# Side-chain choices for a nanobody against SsrA-binding protein

This site on the SsrA-binding protein of Buchnera aphidicola subsp. Baizongia pistaciae posed a problem of mixed chemistry. Aromatic and aliphatic side chains lay among serines, asparagines and many lysines, so a binder had to cover nonpolar surface without stranding polar groups away from water.

Target sequence: MKRNSNRKPNEICINRKAKYSFSIKETFEAGIVLLGWEVKSVRCGKINISNSYISLKNGEMYLVNSQFDPISKSNLYITYECNRIKKILLRKREITYLYSKLYKSHLTIIVLSIFFKKQWCKVKIGIAKGKTIKDKREHKKLSEWKKTQNRFVKRIRH

Starting nanobody (VHH): ELQLVESGGGLVQAGGSLTVSCAASGFDFDFFVMGWSRQAPGKERELVAYIGPLGQTNYEDTVKGRFTISRDNAKNTLYLQMNSLKPEDTAMYYCARINGYGLRAKYWGQGTQVTVSG

This is the structural model for those sequences.
């Protein structure tokens, strides 16, 4: 079922975990400031945004904890920092709104997708409820239970 | 040279108070979710509190209402104020950098020991 949509598959990187991990309350389209080699990484799908999040600092927004893998490291004058903090471009009014919404809240901003609009690299971001320590503990318990169950089933077959 | 240096631990009587701190260097502290974990003897290291860049906080249930996490971004310093301490709070306390909504912690320091007697 590849290419059943009107989108360009090779130019869209989707955070698939975000869809199933969070209830997305609002979404925004933003710009992102990338280095030339990072743009190539997006076009080839050599990025990982599943653990990334948005930070606000001094009235500006940034993508933190993303992984961009270079296609080639042939240029000796470039430092290929795969986890570089990247500036997110929004209107000032949108940044002010997001700051007021997030301040003293359990809300967070997650990256839903990275795509191209003409020649411009864009990101879709969403407001979501952040994970709690209780949520992490419950997820860990479920994961460990599944591993134990899988080991037990395997021993019965032998 | 990423560093997290914990300090302020010590021996305290049950019901007492203590504040531990963590000096961060070698990264842009302001951008990251930071947290405190603890490891009691014979137990796994577990996250007890975290604080986001905008002061968003979350606490483990057994410390909620007694512990307060805070940060001073100008000084690249993370704090944990611990009140109404119990013998069960005895542990090595570690400063952590949190990898976003997955809450996976990374550690670089030796920790600071908190011992609650009585």
């Amino acid at each position: 079922m590849k290419r059943n949509s009107n989108r360009k598959p090779n130019e869209i990187c989707i955070n698939r975990k975000a869809k199933y991990s969070f209830s997305i309350k609002e979404t925004f389209e933003a710009g992102i400031v990338l280095l030339g080699w990072e743009v190539k990484s997006v076009r080839c799908g050599k990025i990982n945004i599943s653990n990334s999040y948005i930070s606000l600092k001094n009235g500006e927004m940034y993508l933190v904890n993303s992984q961009f893998d270079p296609i080639s490291k042939s240029n000796l004058y470039i430092t290929y920092e795969c986890n570089r903090i990247k500036k997110i471009l929004l209107r000032k009014r949108e940044i002010t709104y997001l700051y007021s919404k997030l301040y003293k809240s359990h809300l967070t901003i997650i990256v839903l997708s990275i795509f191209f609009k003409k020649q411009w690299c864009k990101v879709k971001i969403g407001i979501a409820k952040g994970k709690t320590i209780k949520d992490k503990r419950e997820h860990k318990k479920l994961s460990e239970w599944k591993k134990t169950q899988n080991r037990f089933v395997k021993r019965i077959r032998h | 040279e990423l560093q997290l240096v914990e300090s302020g631990g010590g021996l305290v009587q049950a019901g007492g108070s203590l504040t531990v701190s963590c000096a961060a260097s070698g990264f842009d502290f302001d951008f990251f979710v930071m947290g405190w974990s603890r490891q009691a003897p014979g137990k796994e290291r577990e996250l007890v509190a975290y604080i986001g860049p905008l002061g968003q906080t979350n606490y483990e249930d057994t410390v909620k209402g007694r512990f307060t996490i805070s940060r001073d971004n100008a000084k690249n310093t993370l704090y944990l104020q611990m009140n109404s301490l119990k013998p069960e709070d005895t542990a090595m306390y570690y400063c952590a950098r949190i990898n976003g909504y997955g809450l996976r912690a990374k550690y670089w320091g030796q920790g600071t020991q908190v011992t609650v007697s009585g």

Residues were numbered sequentially along each chain, without an antibody scheme. Each design was made from, and compared with, the best so far, called the incumbent. All structures and binding effects here were computed, and only experiments could confirm them.

## 1. Tyr101Ser

Tyr101Ser in CDR3 greatly reduced predicted binding. The tyrosine had rested against target Phe22, Ser50, Asn51 and Ile110, a surface probably too broad for serine to cover. The new complex could not be modelled reliably.

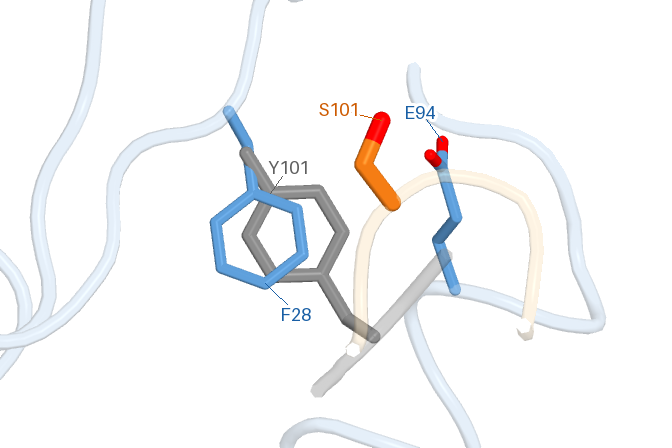
Tyr101Ser, with the old binder overlaid on the new pose, showing the old side chain in gray, the new in orange and target Phe28 and Glu94 in blue. Each close-up shows one of several predicted models, with close polar atoms joined by dashes; the text counts only contacts that most of the models share.

## 2. Phe31Leu/Asn99Asp/Gly102Ser

Together, Phe31Leu/Asn99Asp/Gly102Ser were predicted to impair binding severely. In CDR1, Phe31 had contacted target Lys57, Tyr62, Val64 and Ile85, while the two CDR3 residues had only grazed the target. No dependable pose emerged, and this design alone could not assign blame.

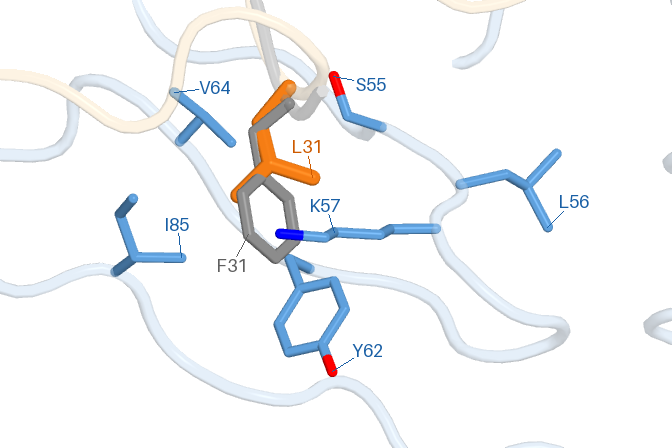
Phe31Leu among target Ser55, Leu56, Lys57, Tyr62, Val64 and Ile85.

## 3. Tyr101Phe

Tyr101Phe left predicted binding essentially unchanged. The ring kept target Phe22 and Ile110 and exchanged Ser50 and Asn51 for Ala18, while binder Gly100 gained a backbone hydrogen bond with target Asn51. The hydroxyl seemed dispensable in this setting, but the starting design stayed the incumbent.

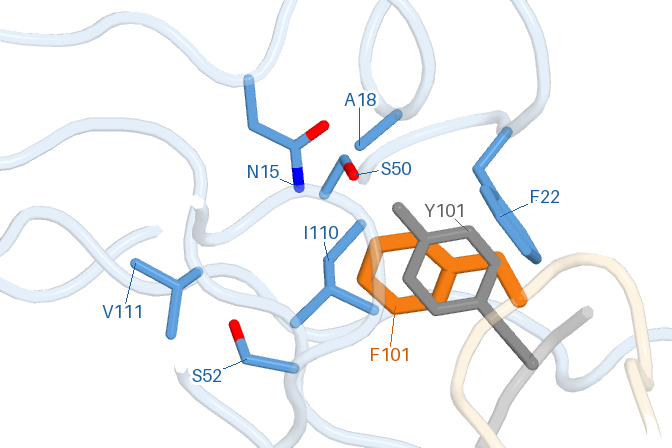
Tyr101Phe with target residues including Asn15, Ala18, Phe22 and Ile110.

## 4. Phe32Ile/Asn58Lys/Tyr101Phe

Predicted binding was sharply reduced by Phe32Ile/Asn58Lys/Tyr101Phe, and the pose was uncertain. In CDR1, Phe32 had covered target Val64 and Ile85. In CDR2, Asn58 had touched target Thr132 and hydrogen-bonded to the Ile133 backbone. Since Tyr101Phe alone was tolerated, one or both of the other replacements probably contributed.

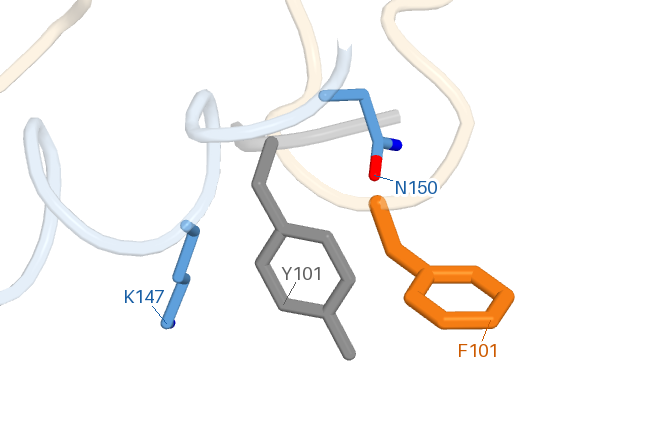
Tyr101Phe, with the old binder overlaid on the new pose, beside target Lys147 and Asn150.

## 5. Asn99Trp

With Asn99Trp in CDR3, predicted binding was about the same. Asparagine had skimmed target Asn51 and Asn65. Tryptophan settled against the latter, but binder Phe32 lost target Ile85, perhaps offsetting the added contact. The replacement was not kept.

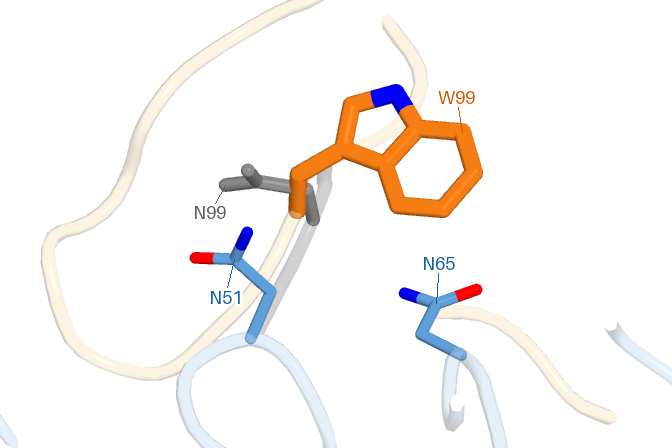
Asn99Trp beside target Asn51 and Asn65.

## 6. Phe32Leu/Leu54Asn/Tyr101Phe

The combination Phe32Leu/Leu54Asn/Tyr101Phe greatly reduced predicted binding and gave no trustworthy pose. Leu54 in CDR2 had lain against target Leu56, Tyr99 and Leu102, a hydrophobic patch that would seem a poor home for asparagine. Losing the binder's Phe32 ring could also have mattered.

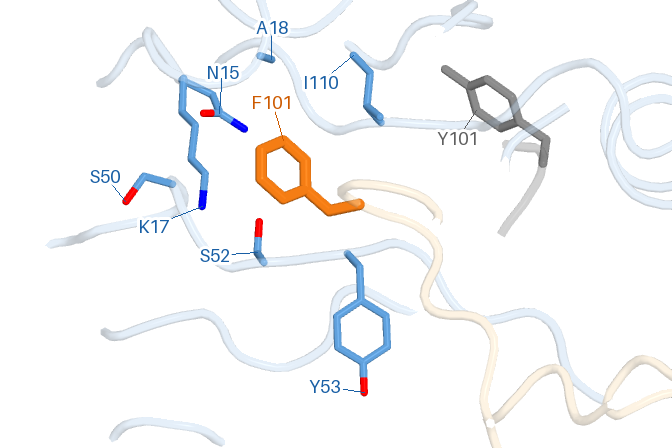
Tyr101Phe, with the old binder overlaid on the new pose, near target Asn15, Lys17, Tyr53 and Ile110.

## 7. Phe31Leu

On its own, Phe31Leu improved predicted binding, and this design became the incumbent. Leucine preserved the backbone hydrogen bond to target Ser55 and the contacts with Lys57, Tyr62 and Ile85, adding packing against Ser55 while giving up Val64. The smaller, branched side chain may have fitted this strand surface more comfortably.

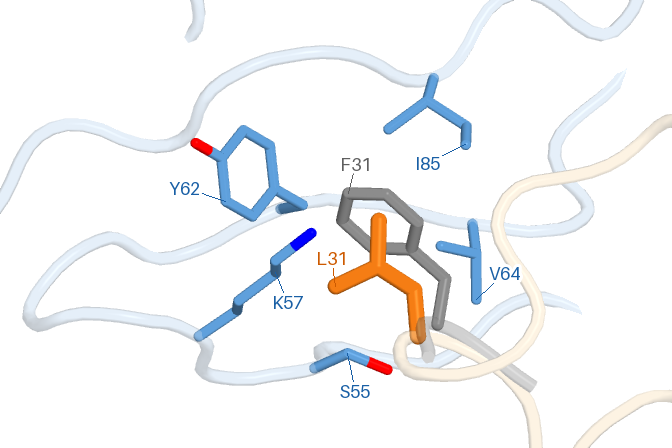
Phe31Leu against target Ser55, Lys57, Tyr62, Val64 and Ile85.

## 8. Val33Met

Val33Met in CDR1 made no appreciable difference to predicted binding and was dropped. Both residues leaned on target Tyr53 and hydrogen-bonded to it through their backbone, so the longer side chain apparently added little.

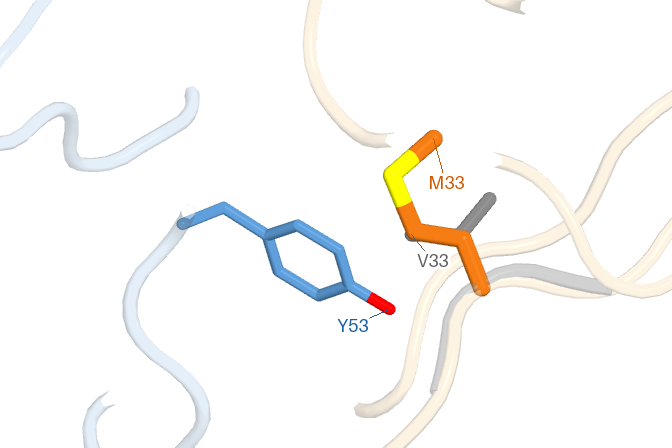
Val33Met next to target Tyr53.

## 9. Arg104His

Predicted binding was practically unchanged by Arg104His in CDR3. Arginine had placed a positive charge near target Lys17, whereas histidine only brushed target Asn51 and Lys136. Any repulsion had presumably been mild, and the incumbent kept its arginine.

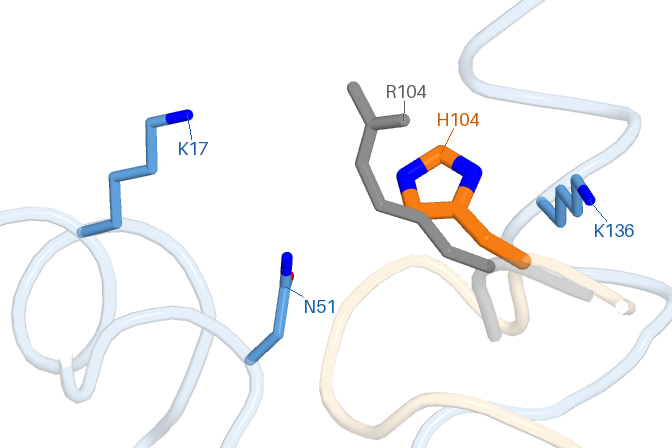
Arg104His with target Lys17, Asn51 and Lys136.

## 10. Gln56Gly/Thr57Ala/Gly100Leu

Gln56Gly/Thr57Ala/Gly100Leu was predicted to improve binding, and all three replacements were carried forward. The two CDR2 positions had marginal contact before and after. In CDR3, position 100 traded a backbone hydrogen bond with target Asn51 for leucine packing against Phe22, Tyr53 and Thr108. Binder Asn99 switched its hydrogen bond from target Asn65 to Asn51, and binder Tyr101 gained one to target Asn15. Covering aromatic surface with leucine was a plausible cause, though no design isolated it.

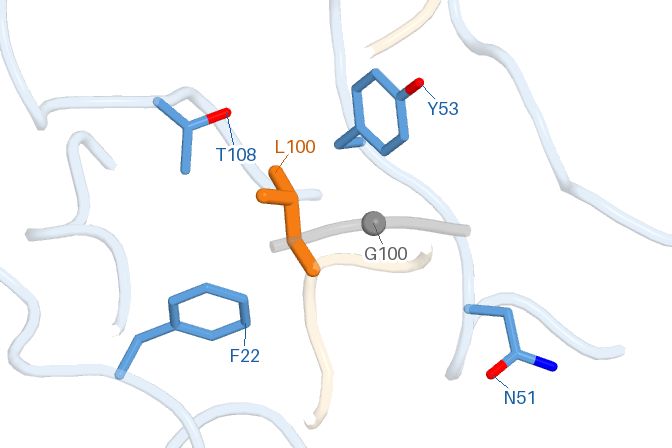
Gly100Leu among target Phe22, Asn51, Tyr53 and Thr108.

## 11. Gly102Ser

Gly102Ser slightly improved predicted binding and joined the incumbent. Both residues scarcely reached target Lys136. Nearby, binder Tyr101 gained contact with target Ile110, and binder Leu103 lost a backbone hydrogen bond to target Lys136. These shifts did not clearly explain the gain.

Two replacements from design 2 had now each helped separately, casting suspicion on Asn99Asp or on that particular combination.

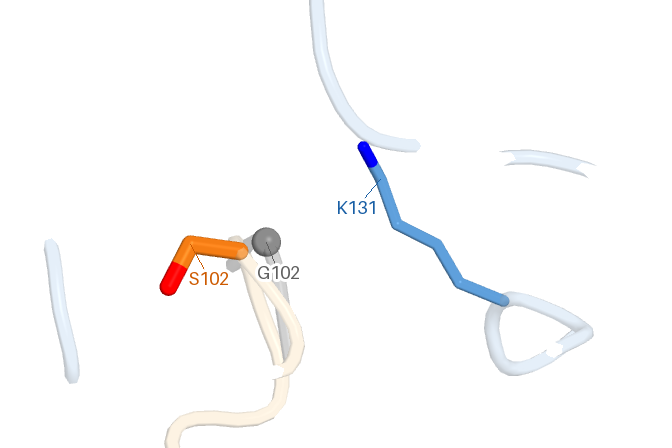
Gly102Ser near target Lys131.

## 12. Leu31Phe

The reversal Leu31Phe reduced predicted binding, so leucine stayed. Phenylalanine touched the same residues and even added a backbone hydrogen bond to target Tyr53. However, binder Asp30 lost its salt bridge to target Lys57, and binder Asp28 lost target Ile85. The bulkier ring may have disturbed its CDR1 neighbours, consistent with the preference in design 7.

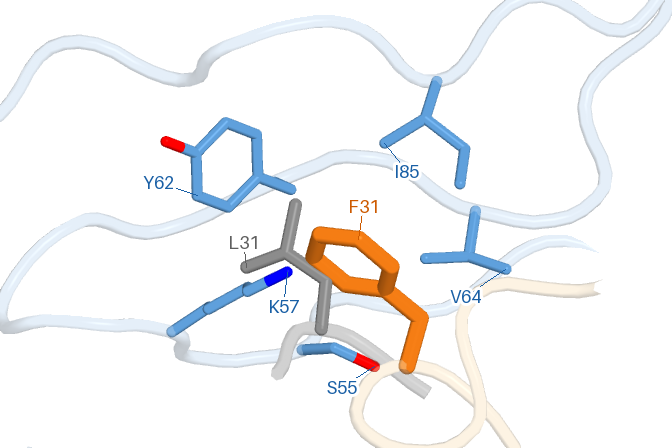
Leu31Phe against target Ser55, Lys57, Tyr62, Val64 and Ile85.

## 13. Tyr101Phe

In this incumbent, Tyr101Phe was predicted to impair binding greatly. Tyrosine had by now formed side-chain hydrogen bonds to target Asn15 and the Ser52 backbone. Phenylalanine lost both, although it still met target Phe22 and Ile110. The starting design had lacked those bonds, which probably explained why the same replacement was harmless in design 3: the hydroxyl appeared valuable once it had partners.

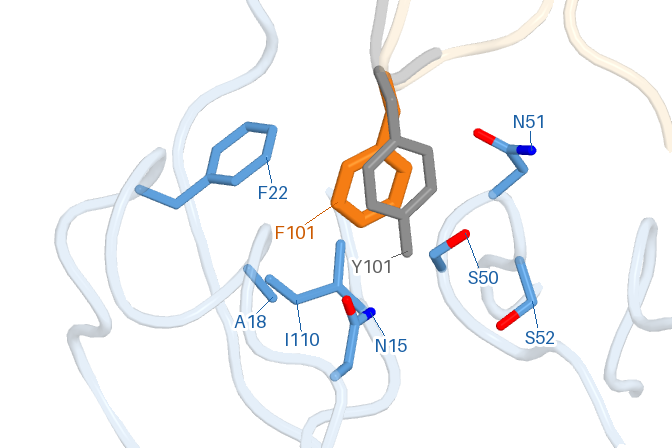
Tyr101Phe with target residues including Asn15, Phe22, Ser52 and Ile110.

## 14. Asn58Trp/Tyr59Phe/Asn99Thr

With Asn58Trp/Tyr59Phe/Asn99Thr, predicted binding was much reduced. In CDR2, Trp58 met target Ile133, while Phe59 had no stable contact. Binder Leu47 lost target Ile133 and binder Tyr50 lost its hydrogen bond to the target Lys131 backbone, suggesting crowding by the tryptophan. In CDR3, Thr99 touched target Asn51 without the hydrogen bond asparagine had made. These possible costs could not be separated.

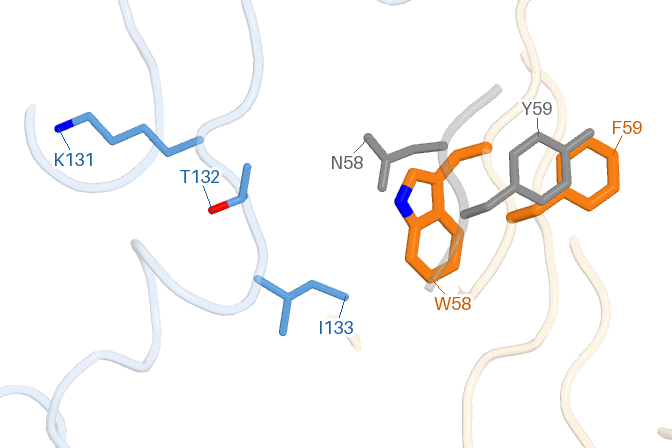
Asn58Trp and Tyr59Phe beside target Lys131, Thr132 and Ile133.

## 15. Leu31Asn/Leu54Met/Asn58Leu

Leu31Asn/Leu54Met/Asn58Leu strongly reduced predicted binding, leaving the binder without a credible placement. Polar asparagine may have suited target Tyr62, Val64 and Ile85 poorly. Binder Leu54 had also been well seated against target Tyr99, Leu102 and Tyr103, while binder Asn58 had been peripheral. No single cause could be established.

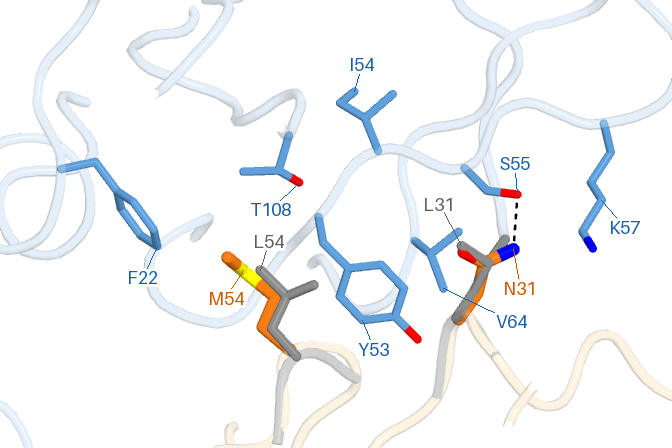
Leu31Asn and Leu54Met, with the old binder overlaid on the new pose, near target Phe22, Tyr53, Ser55, Lys57 and Val64.

## What this target wanted from a binder

Design 11 was the best overall. It carried Phe31Leu/Gln56Gly/Thr57Ala/Gly100Leu/Gly102Ser, its interface was modelled with confidence, and its predicted binding was greatly improved over the start.

Final sequence: ELQLVESGGGLVQAGGSLTVSCAASGFDFDLFVMGWSRQAPGKERELVAYIGPLGGANYEDTVKGRFTISRDNAKNTLYLQMNSLKPEDTAMYYCARINLYSLRAKYWGQGTQVTVSG

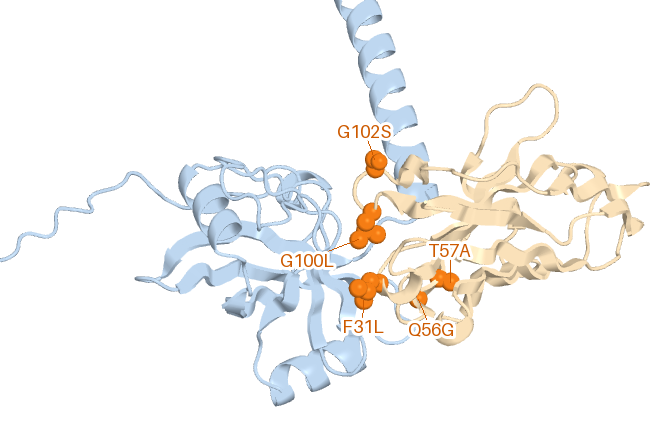
The final complex, with the target pale blue, the binder pale orange and side chains differing from the start as orange spheres.

In CDR3, the predictions favored tyrosine at 101, with its ring against target Phe22 and Ile110 and its hydroxyl paired with target Asn15 and the Ser52 backbone. They slightly preferred serine to glycine at 102. Leucine at 100, over target Phe22 and Tyr53, was favored as part of a set with small residues at binder positions 56 and 57.

In CDR1, they favored leucine over phenylalanine at 31, flanked by Asp30 paired with target Lys57 and Phe32 on target Val64. The best model also kept binder Leu54 on its hydrophobic patch, binder Leu47, Tyr50 and Leu103 around target Ile133, and binder Glu60 paired with target Arg137, though none of these was tested alone.

The predictions argued against serine at binder position 101, or removing its hydroxyl once hydrogen-bonded. Less certainly, because the replacements came in groups, they disfavored asparagine at 31 or 54, aliphatic residues at 32, lysine, leucine or tryptophan at 58, and aspartate or threonine at 99. Extra bulk at 33 or 99 brought no predicted benefit.